# Substitutions in a minibinder against a Burkholderiales NAD(P)-binding domain-containing protein

The target was an NAD(P)-binding domain-containing protein from Burkholderiales.

Target sequence: MECSPMKLALLGTGLMGAPMTRRLCAAGLDVTVWNRTRAKAEALAPAGARVADTPEAAVRTAELVITMLEHGDIVEELLFAHGLADTLPRGALLVDMSSIRPAQARAHAAALAERGVAISWQRVGQAVRKQQLLHDVAVLEHR

Starting minibinder sequence: DDFEKLIEIFLLLLLKYKDNPEELAETVKELAIVKKRLRKEAGDDDDDDVTVTVYVFGENGIIVFVVSEEDIEEEQ

Structure prediction before any mutation:
Amino acid sequence: MECSPMKLALLGTGLMGAPMTRRLCAAGLDVTVWNRTRAKAEALAPAGARVADTPEAAVRTAELVITMLEHGDIVEELLFAHGLADTLPRGALLVDMSSIRPAQARAHAAALAERGVAISWQRVGQAVRKQQLLHDVAVLEHR
Amino acid sequence: DDFEKLIEIFLLLLLKYKDNPEELAETVKELAIVKKRLRKEAGDDDDDDVTVTVYVFGENGIIVFVVSEEDIEEEQ
Repeated sequence: MECSPMKLALLGTGLMGAPMTRRLCAAGLDVTVWNRTRAKAEALAPAGARVADTPEAAVRTAELVITMLEHGDIVEELLFAHGLADTLPRGALLVDMSSIRPAQARAHAAALAERGVAISWQRVGQAVRKQQLLHDVAVLEHR
Repeated sequence: DDFEKLIEIFLLLLLKYKDNPEELAETVKELAIVKKRLRKEAGDDDDDDVTVTVYVFGENGIIVFVVSEEDIEEEQ
């Protein structure tokens, strides 16, 4: 191999996750998958995917983590109960493609800020709530 | 196809995010547009609450992009 494959983790191997995993594997990428229903993740092993026992194991060395989960409750569970915010390698990129409402996604980011994680919001197409959140985070950093 | 487009966008995010994370907003919007199209093609007839959230895990904290369908439609 002339180049090292990129290490990816894909959490949620359902309707979109399964075909995405097959395409990533066909492109020669190093893909580890996890799914709450393990059989759905195991079905992707013939395509070349590695199957992780836990979401933590799937993401431990990943450069890109993609979540394609069916509910925001599962996303919340992964971020906070499984501690993915702490497990992801420094410099990793997490792309949450899950079927969640925008208010849930914003609540998850706000909860990270309450736990002392410095959060910087980036505007996408319209004004995000202004600098008030950033000022609150800056006060937390002073600790 | 749209899966191939999505993979290209993931790779573009990985290429760009270390150098200029503040400049990722348009790429993340493009990701959300392609996600919406893929859900329709896969037979997912969910209402129009398409969300993509991107977390950039940096040394000094996390940069967060949240894109909803409202964000996409107003730019088009």

All structures were modeled, and every effect on binding is a computed estimate that has not been tested by experiment.

## Variant 1: L11I/E22I/R39Q

Predicted affinity fell sharply with L11I/E22I/R39Q. In the binder's second helix, Q39 lost arginine's contact with target M16 and hydrogen bond to S99, perhaps because glutamine is shorter, while I22 only grazed the target. Position 11, in the first helix, moved from target M6 to R23 and L24 as the binder shifted.

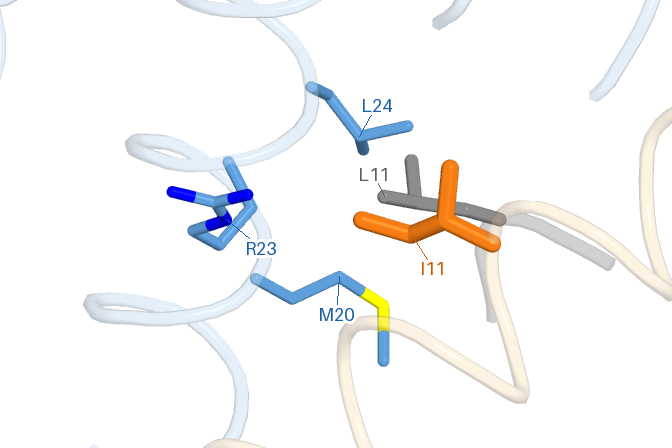
L11I near target M20, R23 and L24, with the old binder overlaid on the new pose, the old side chain gray, the new one orange and target residues blue. Only one of the repeated predictions is pictured each time, with dashes for its possible hydrogen bonds; only those that persist from model to model count as bonds in the text.

## Variant 2: E4R/L6Y/L11V

E4R/L6Y/L11V left predicted affinity about level. Y6 traded leucine's contacts with target M20 and M97 for V137 and E141, hydrogen-bonding to the latter. V11 met target L24 instead of M6, and R4 made a backbone hydrogen bond with target R23. Gains and losses along the first helix may have canceled, and the starting design remained the running best.

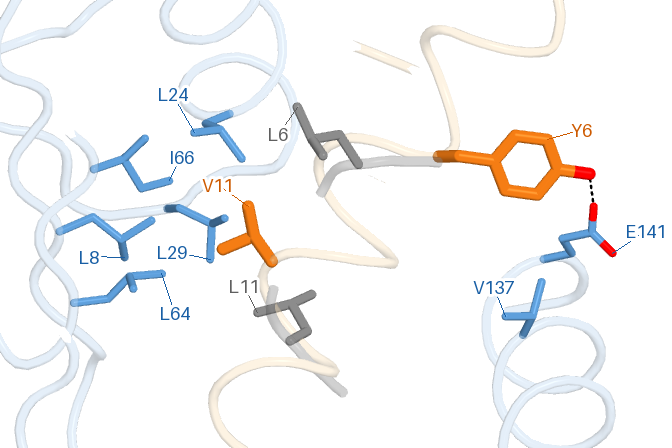
L11V and L6Y among target L24, L64, I66, V137 and E141.

## Variant 3: D1N/L31F/F57Y

D1N/L31F/F57Y brought a large fall in predicted affinity. Neutral N1 lost the salt bridge to target R23, while F31 still touched target M97. On the binder's first strand, Y57 kept its backbone hydrogen bonds but lost side-chain contact with target A92 and L94, and the pose changed. A hydroxyl may suit that nonpolar pocket poorly.

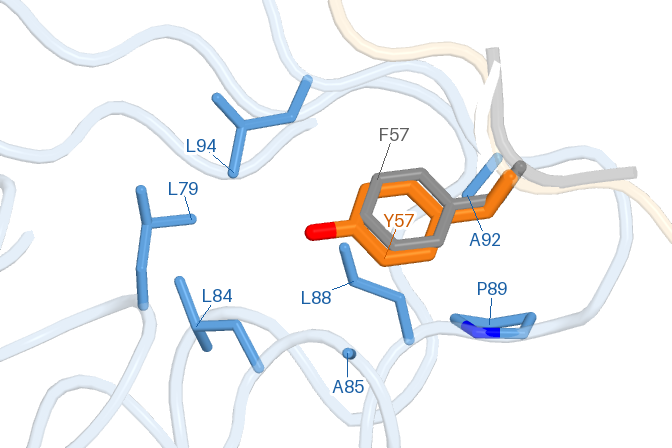
F57Y beside target A85, L88, A92 and L94.

## Variant 4: D44V/G58L/V67I

With D44V/G58L/V67I, predicted affinity dropped steeply. V44 reached target L15, and I67 left target V124 for D96 and M97, but the binder moved and its I62 lost a backbone hydrogen bond to target A118. L58 made little contact, and replacing glycine at the end of the first strand may have strained the turn.

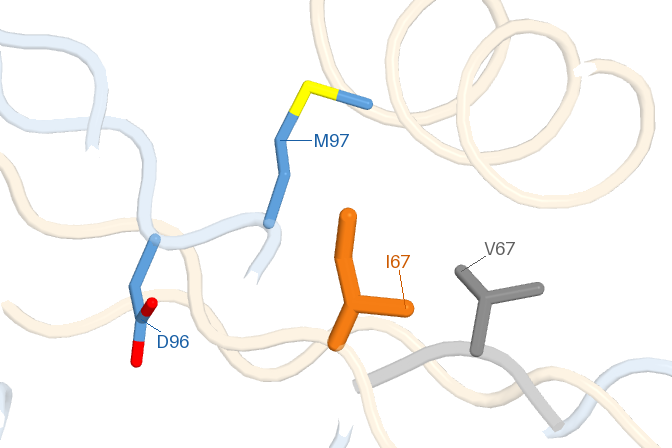
V67I near target D96 and M97, with the old binder overlaid on the new pose.

## Variant 5: D49L

D49L alone raised predicted affinity. The aspartate, in the loop before the first strand, had only brushed target I100 and R101. Leucine settled against both and against S99, probably burying more nonpolar surface. Although binder D1 lost its salt bridge to target R23, this variant became the running best.

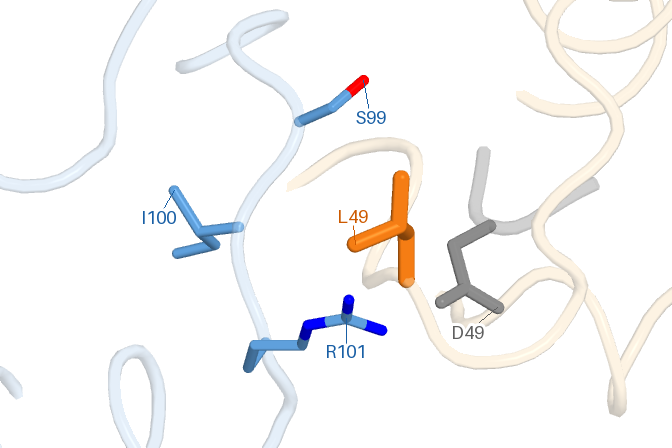
D49L beside target S99, I100 and R101.

## Variant 6: L14W/I62Y/E74T

Predicted affinity fell when L14W/I62Y/E74T was added. W14 left target V95 for M6 and E63. On the second strand, Y62 hydrogen-bonded to the target backbone at L112 and A113 but lost isoleucine's backbone pairing with A118 and S120. T74 made no lasting contact. The two bulkier aromatics may explain why the binder shifted.

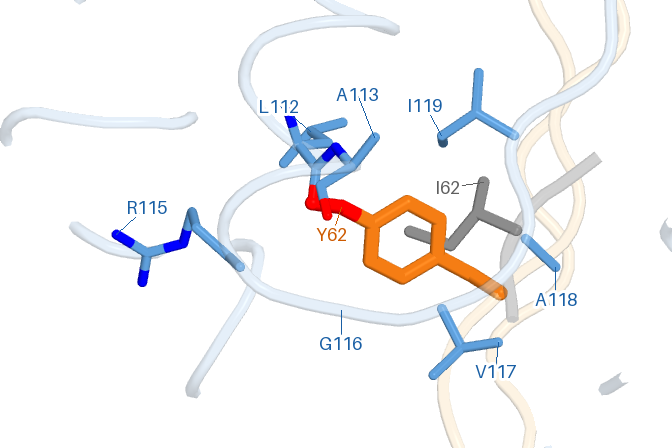
I62Y among target L112, A113, A118 and I119.

## Variant 7: L38F/D48E/E59P

L38F/D48E/E59P produced a rise in predicted affinity, and all three were carried forward. Where leucine had scarcely reached target M16, the larger F38 lay against both L15 and M16. E48 and P59 gave up salt bridges to target R101 and R90, respectively. Better nonpolar packing plausibly outweighed those losses, though F38 was not tested alone.

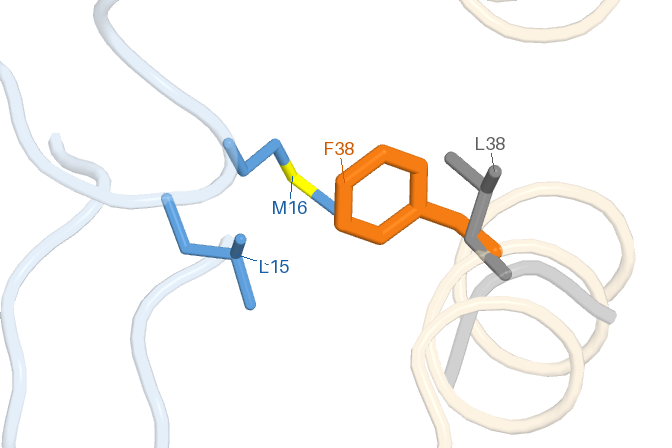
L38F beside target L15 and M16.

## Variant 8: D1E/K18E/E23W

Predicted affinity was far lower with D1E/K18E/E23W. K18, just after the first helix, had hydrogen-bonded to the backbone of target G91 and rested against L93. Glutamate, which cannot donate that bond, kept neither contact. Position 1 stayed free and W23 found target L133, but the binder was displaced.

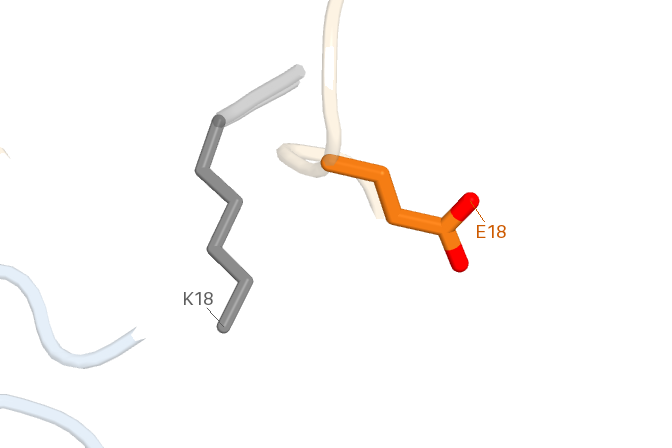
K18E, with the old binder overlaid on the new pose and no target residue close enough to draw.

## Variant 9: L13R/E22A/E26Y

L13R/E22A/E26Y lowered predicted affinity. L13 had touched target D136 and L140, E22 had formed a salt bridge with target R129, and E26 had lain against target K130 and L133. None of the replacements held a steady contact, so any of these losses could have contributed.

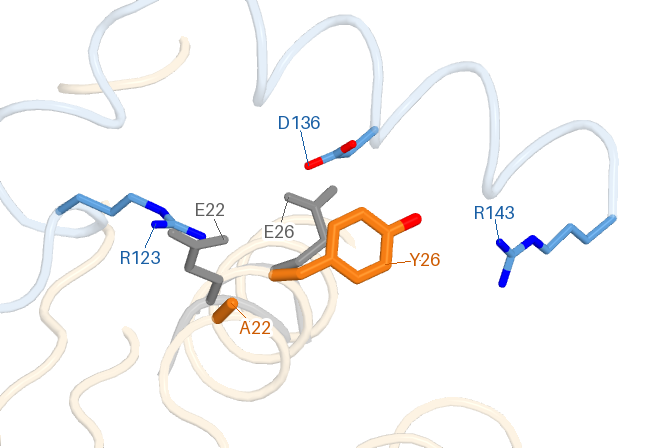
E26Y and E22A with target R123, D136 and R143, the old binder overlaid on the new pose.

## Variant 10: F57I/E69L/E74A

Predicted affinity rose with F57I/E69L/E74A, which became the running best. The smaller I57 lost target A85 but kept L88, A92 and the backbone hydrogen bonds to G91 and A92. Positions 69 and 74 stayed clear of the target. Binder D46 and E48 gained salt bridges to target R101, which may have helped, but the substituted residues' own contacts did not explain the rise.

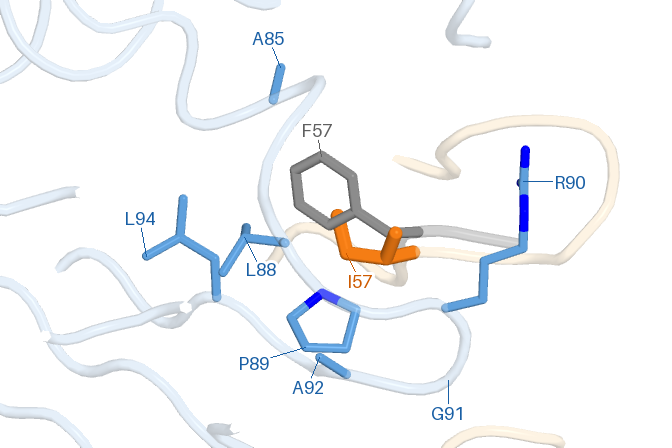
F57I among target A85, L88, G91 and A92.

## Variant 11: T51I

On its own, T51I made predicted affinity fall. Threonine, just before the first strand, had nestled against target I100 and hydrogen-bonded to its backbone. Isoleucine, larger and lacking a hydroxyl, only skimmed target D96 through S99. A new backbone hydrogen bond from binder V50 to target I100 apparently did not compensate.

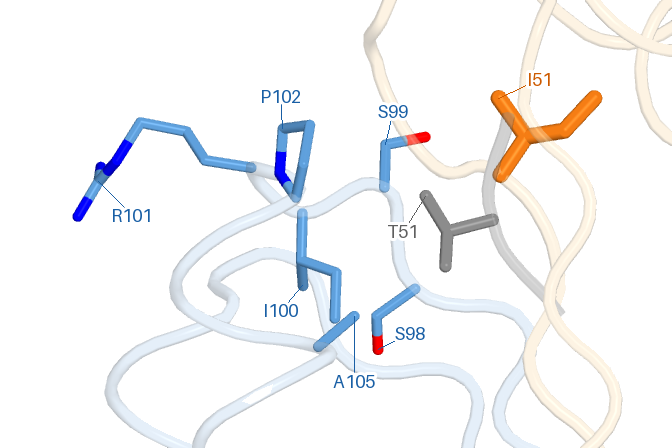
T51I near target S98, S99 and I100.

## Variant 12: T51D

T51D caused a steep fall in predicted affinity. Aspartate also lost threonine's hold on target I100, made only faint contact with D96 through S98, and left the binder in a different pose. Polarity alone was evidently not enough, and a negative charge near target D96 may have added a penalty.

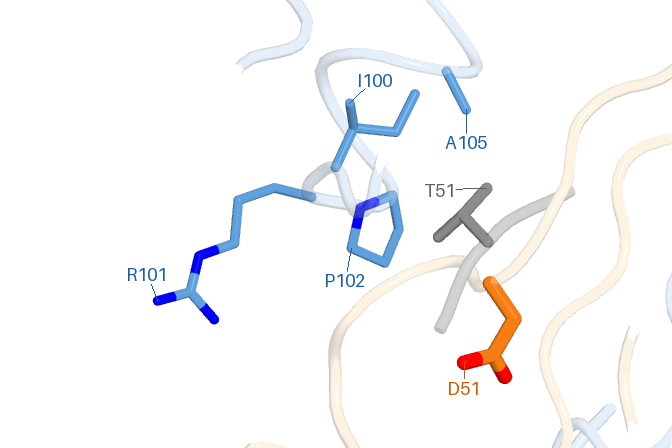
T51D with target I100, R101, P102 and A105.

## Variant 13: G61F

Predicted affinity plunged with G61F. Like glycine, phenylalanine hardly touched target V117, so direct contacts did not explain the result, although the binder shifted. Glycine at the start of the second strand may allow a backbone shape that phenylalanine resists.

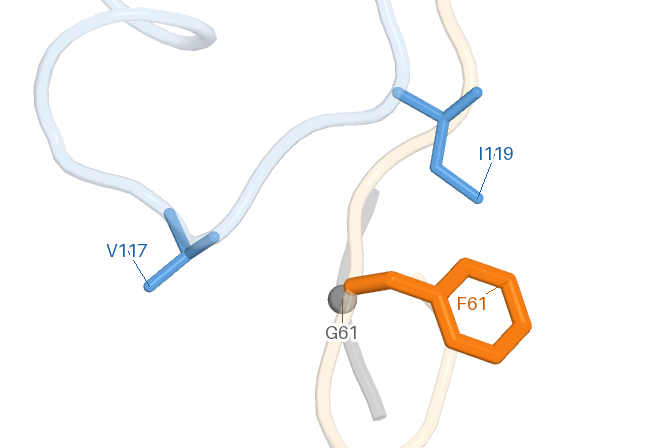
G61F near target V117 and I119.

## Variant 14: E4Y/K18T/I57F

E4Y/K18T/I57F sent predicted affinity sharply down. Y4 exchanged target R23 for M16, and the shorter T18 kept target L93 but lost the hydrogen bond to G91. F57 regained target A85 and L94. Earlier running bests had carried F57, so the other two substitutions seemed likelier causes of so large a fall.

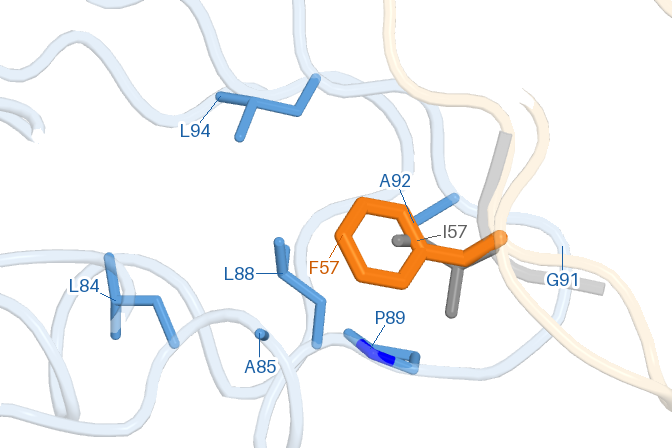
I57F among target A85, L88, A92 and L94.

## Variant 15: T51R

A large fall in predicted affinity followed T51R. Arginine lost the hydrogen bond to target I100 and made only glancing contact with D96, S98 and I100, while binder L49 also slipped off target I100. With nonpolar, acidic and basic replacements all faring worse, the site appeared to prefer threonine's compact, uncharged side chain.

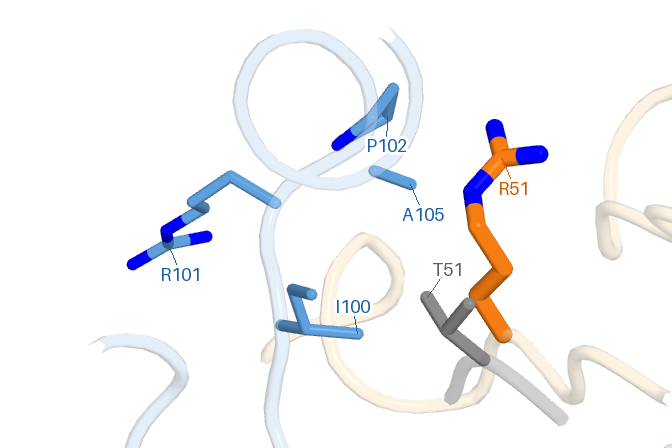
T51R with target I100, R101, P102 and A105.

## Variant 16: E22L/K35I/V64K

Predicted affinity fell a long way with E22L/K35I/V64K. I35 still touched target M97 but could not make lysine's hydrogen bonds to the M97 and S98 backbone. K64 formed a salt bridge with target E76, abandoning valine's contact with A109 and backbone pairing with I119 and W121. L22 lost a marginal contact, and the binder repositioned.

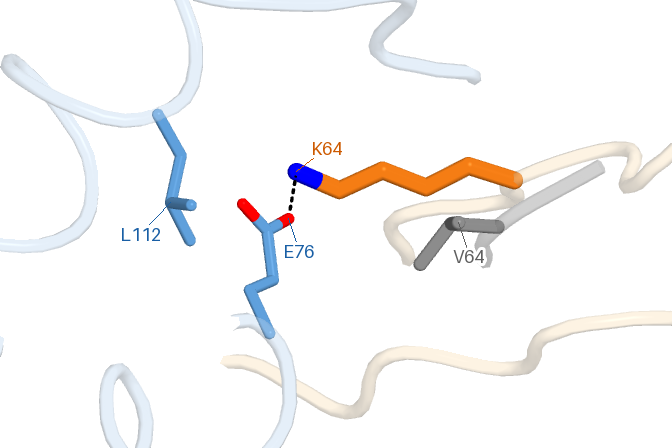
V64K near target E76 and L112, with the old binder overlaid on the new pose.

## Variant 17: E26P

E26P cut predicted affinity severely. Glutamate had no steady partner in the running best, whereas proline touched target A127, V128, R129 and L133. Proline lacks the amide hydrogen needed within a helix, so distortion of the binder's second helix probably outweighed the added contacts.

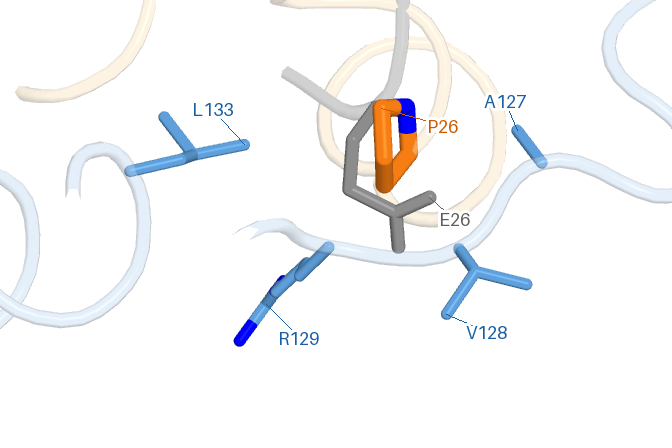
E26P beside target A127, V128, R129 and L133.

## Variant 18: K18F/T51M/V64W

With K18F/T51M/V64W, predicted affinity fell heavily. F18 lost target G91 and L93. M51 touched target I100 and A105 but lacked threonine's hydrogen bond, and bulky W64 lost target A109 and valine's backbone pairing. The binder shifted, and no single substitution could be blamed.

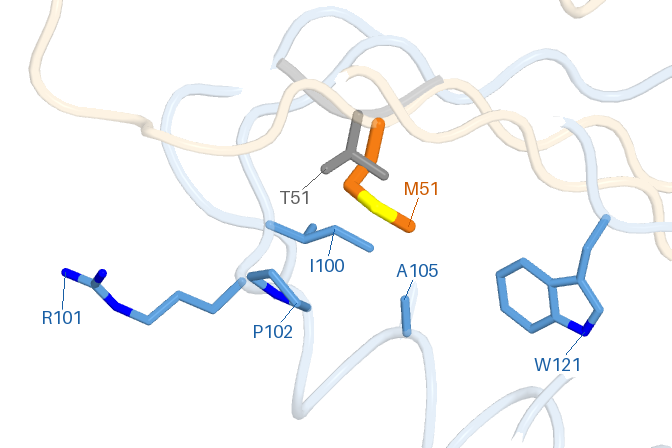
T51M among target I100, P102, A105 and W121.

## Variant 19: A42N/V64P/S68T

Predicted affinity rose with A42N/V64P/S68T, and all three were kept. N42 made fuller contact with target L15 than alanine had, while T68 kept target P102 but lost serine's hydrogen bond to R106. Like lysine and tryptophan, P64 gave up valine's backbone pairing, yet it kept target A109 and added A113, suggesting that compact nonpolar packing mattered more here. Binder T51 also lost its contacts with target I100, so these were not indispensable.

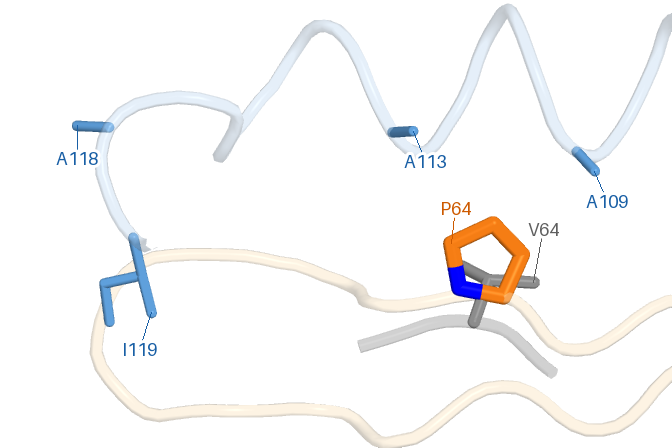
V64P beside target A109, A113, A118 and I119.

## The resulting design

Variant 19 was the overall best, with a confidently modeled interface and predicted affinity far above that of the starting design. It combined L38F, A42N, D48E, D49L, F57I, E59P, V64P, S68T, E69L and E74A.

Final sequence: DDFEKLIEIFLLLLLKYKDNPEELAETVKELAIVKKRFRKENGDDDDELVTVTVYVIGPNGIIPFVVTLEDIEAEQ

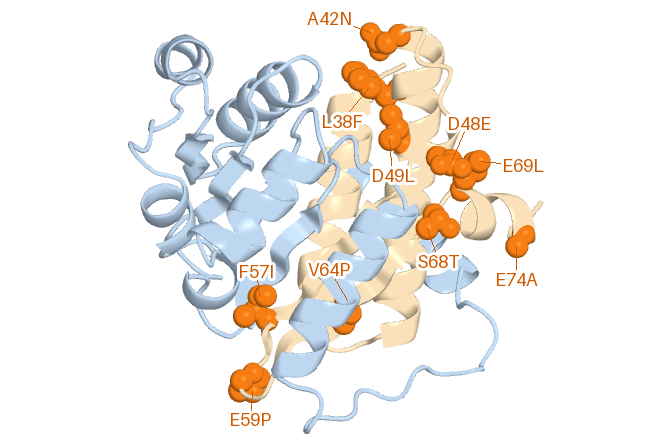
The final complex, with the target pale blue, the binder pale orange and side chains that differ from the start as orange spheres.

## What this target wants from a binder

The predictions favored a nonpolar face on the first helix, with binder I7, L11, L14 and L15 covering target M20, M97, L64, V95 and L93, and I9, F10 and L13 meeting target V137 and L140. The first strand paired its backbone with target G91, A92, L94 and D96, and held a nonpolar residue at 57 against target L88 and A92.

The clearest gain came from leucine at binder position 49, against target S99 through R101. An aromatic at 38 beside target L15 and M16, and a compact nonpolar residue at 64 beside target A109 and A113, were also favored, though only in combinations. Binder K18 and K35 donated hydrogen bonds to the target backbone, and every variant replacing either fared much worse, always alongside other changes. Acidic binder residues at 8, 23, 30, 46 and 48 complemented target R23, R129, K130 and R101.

The predictions argued against larger or charged replacements for binder T51, bulk at G61 and proline at 26 within the second helix. Extra contacts were not enough when a substitution was likely to disturb the binder's own shape.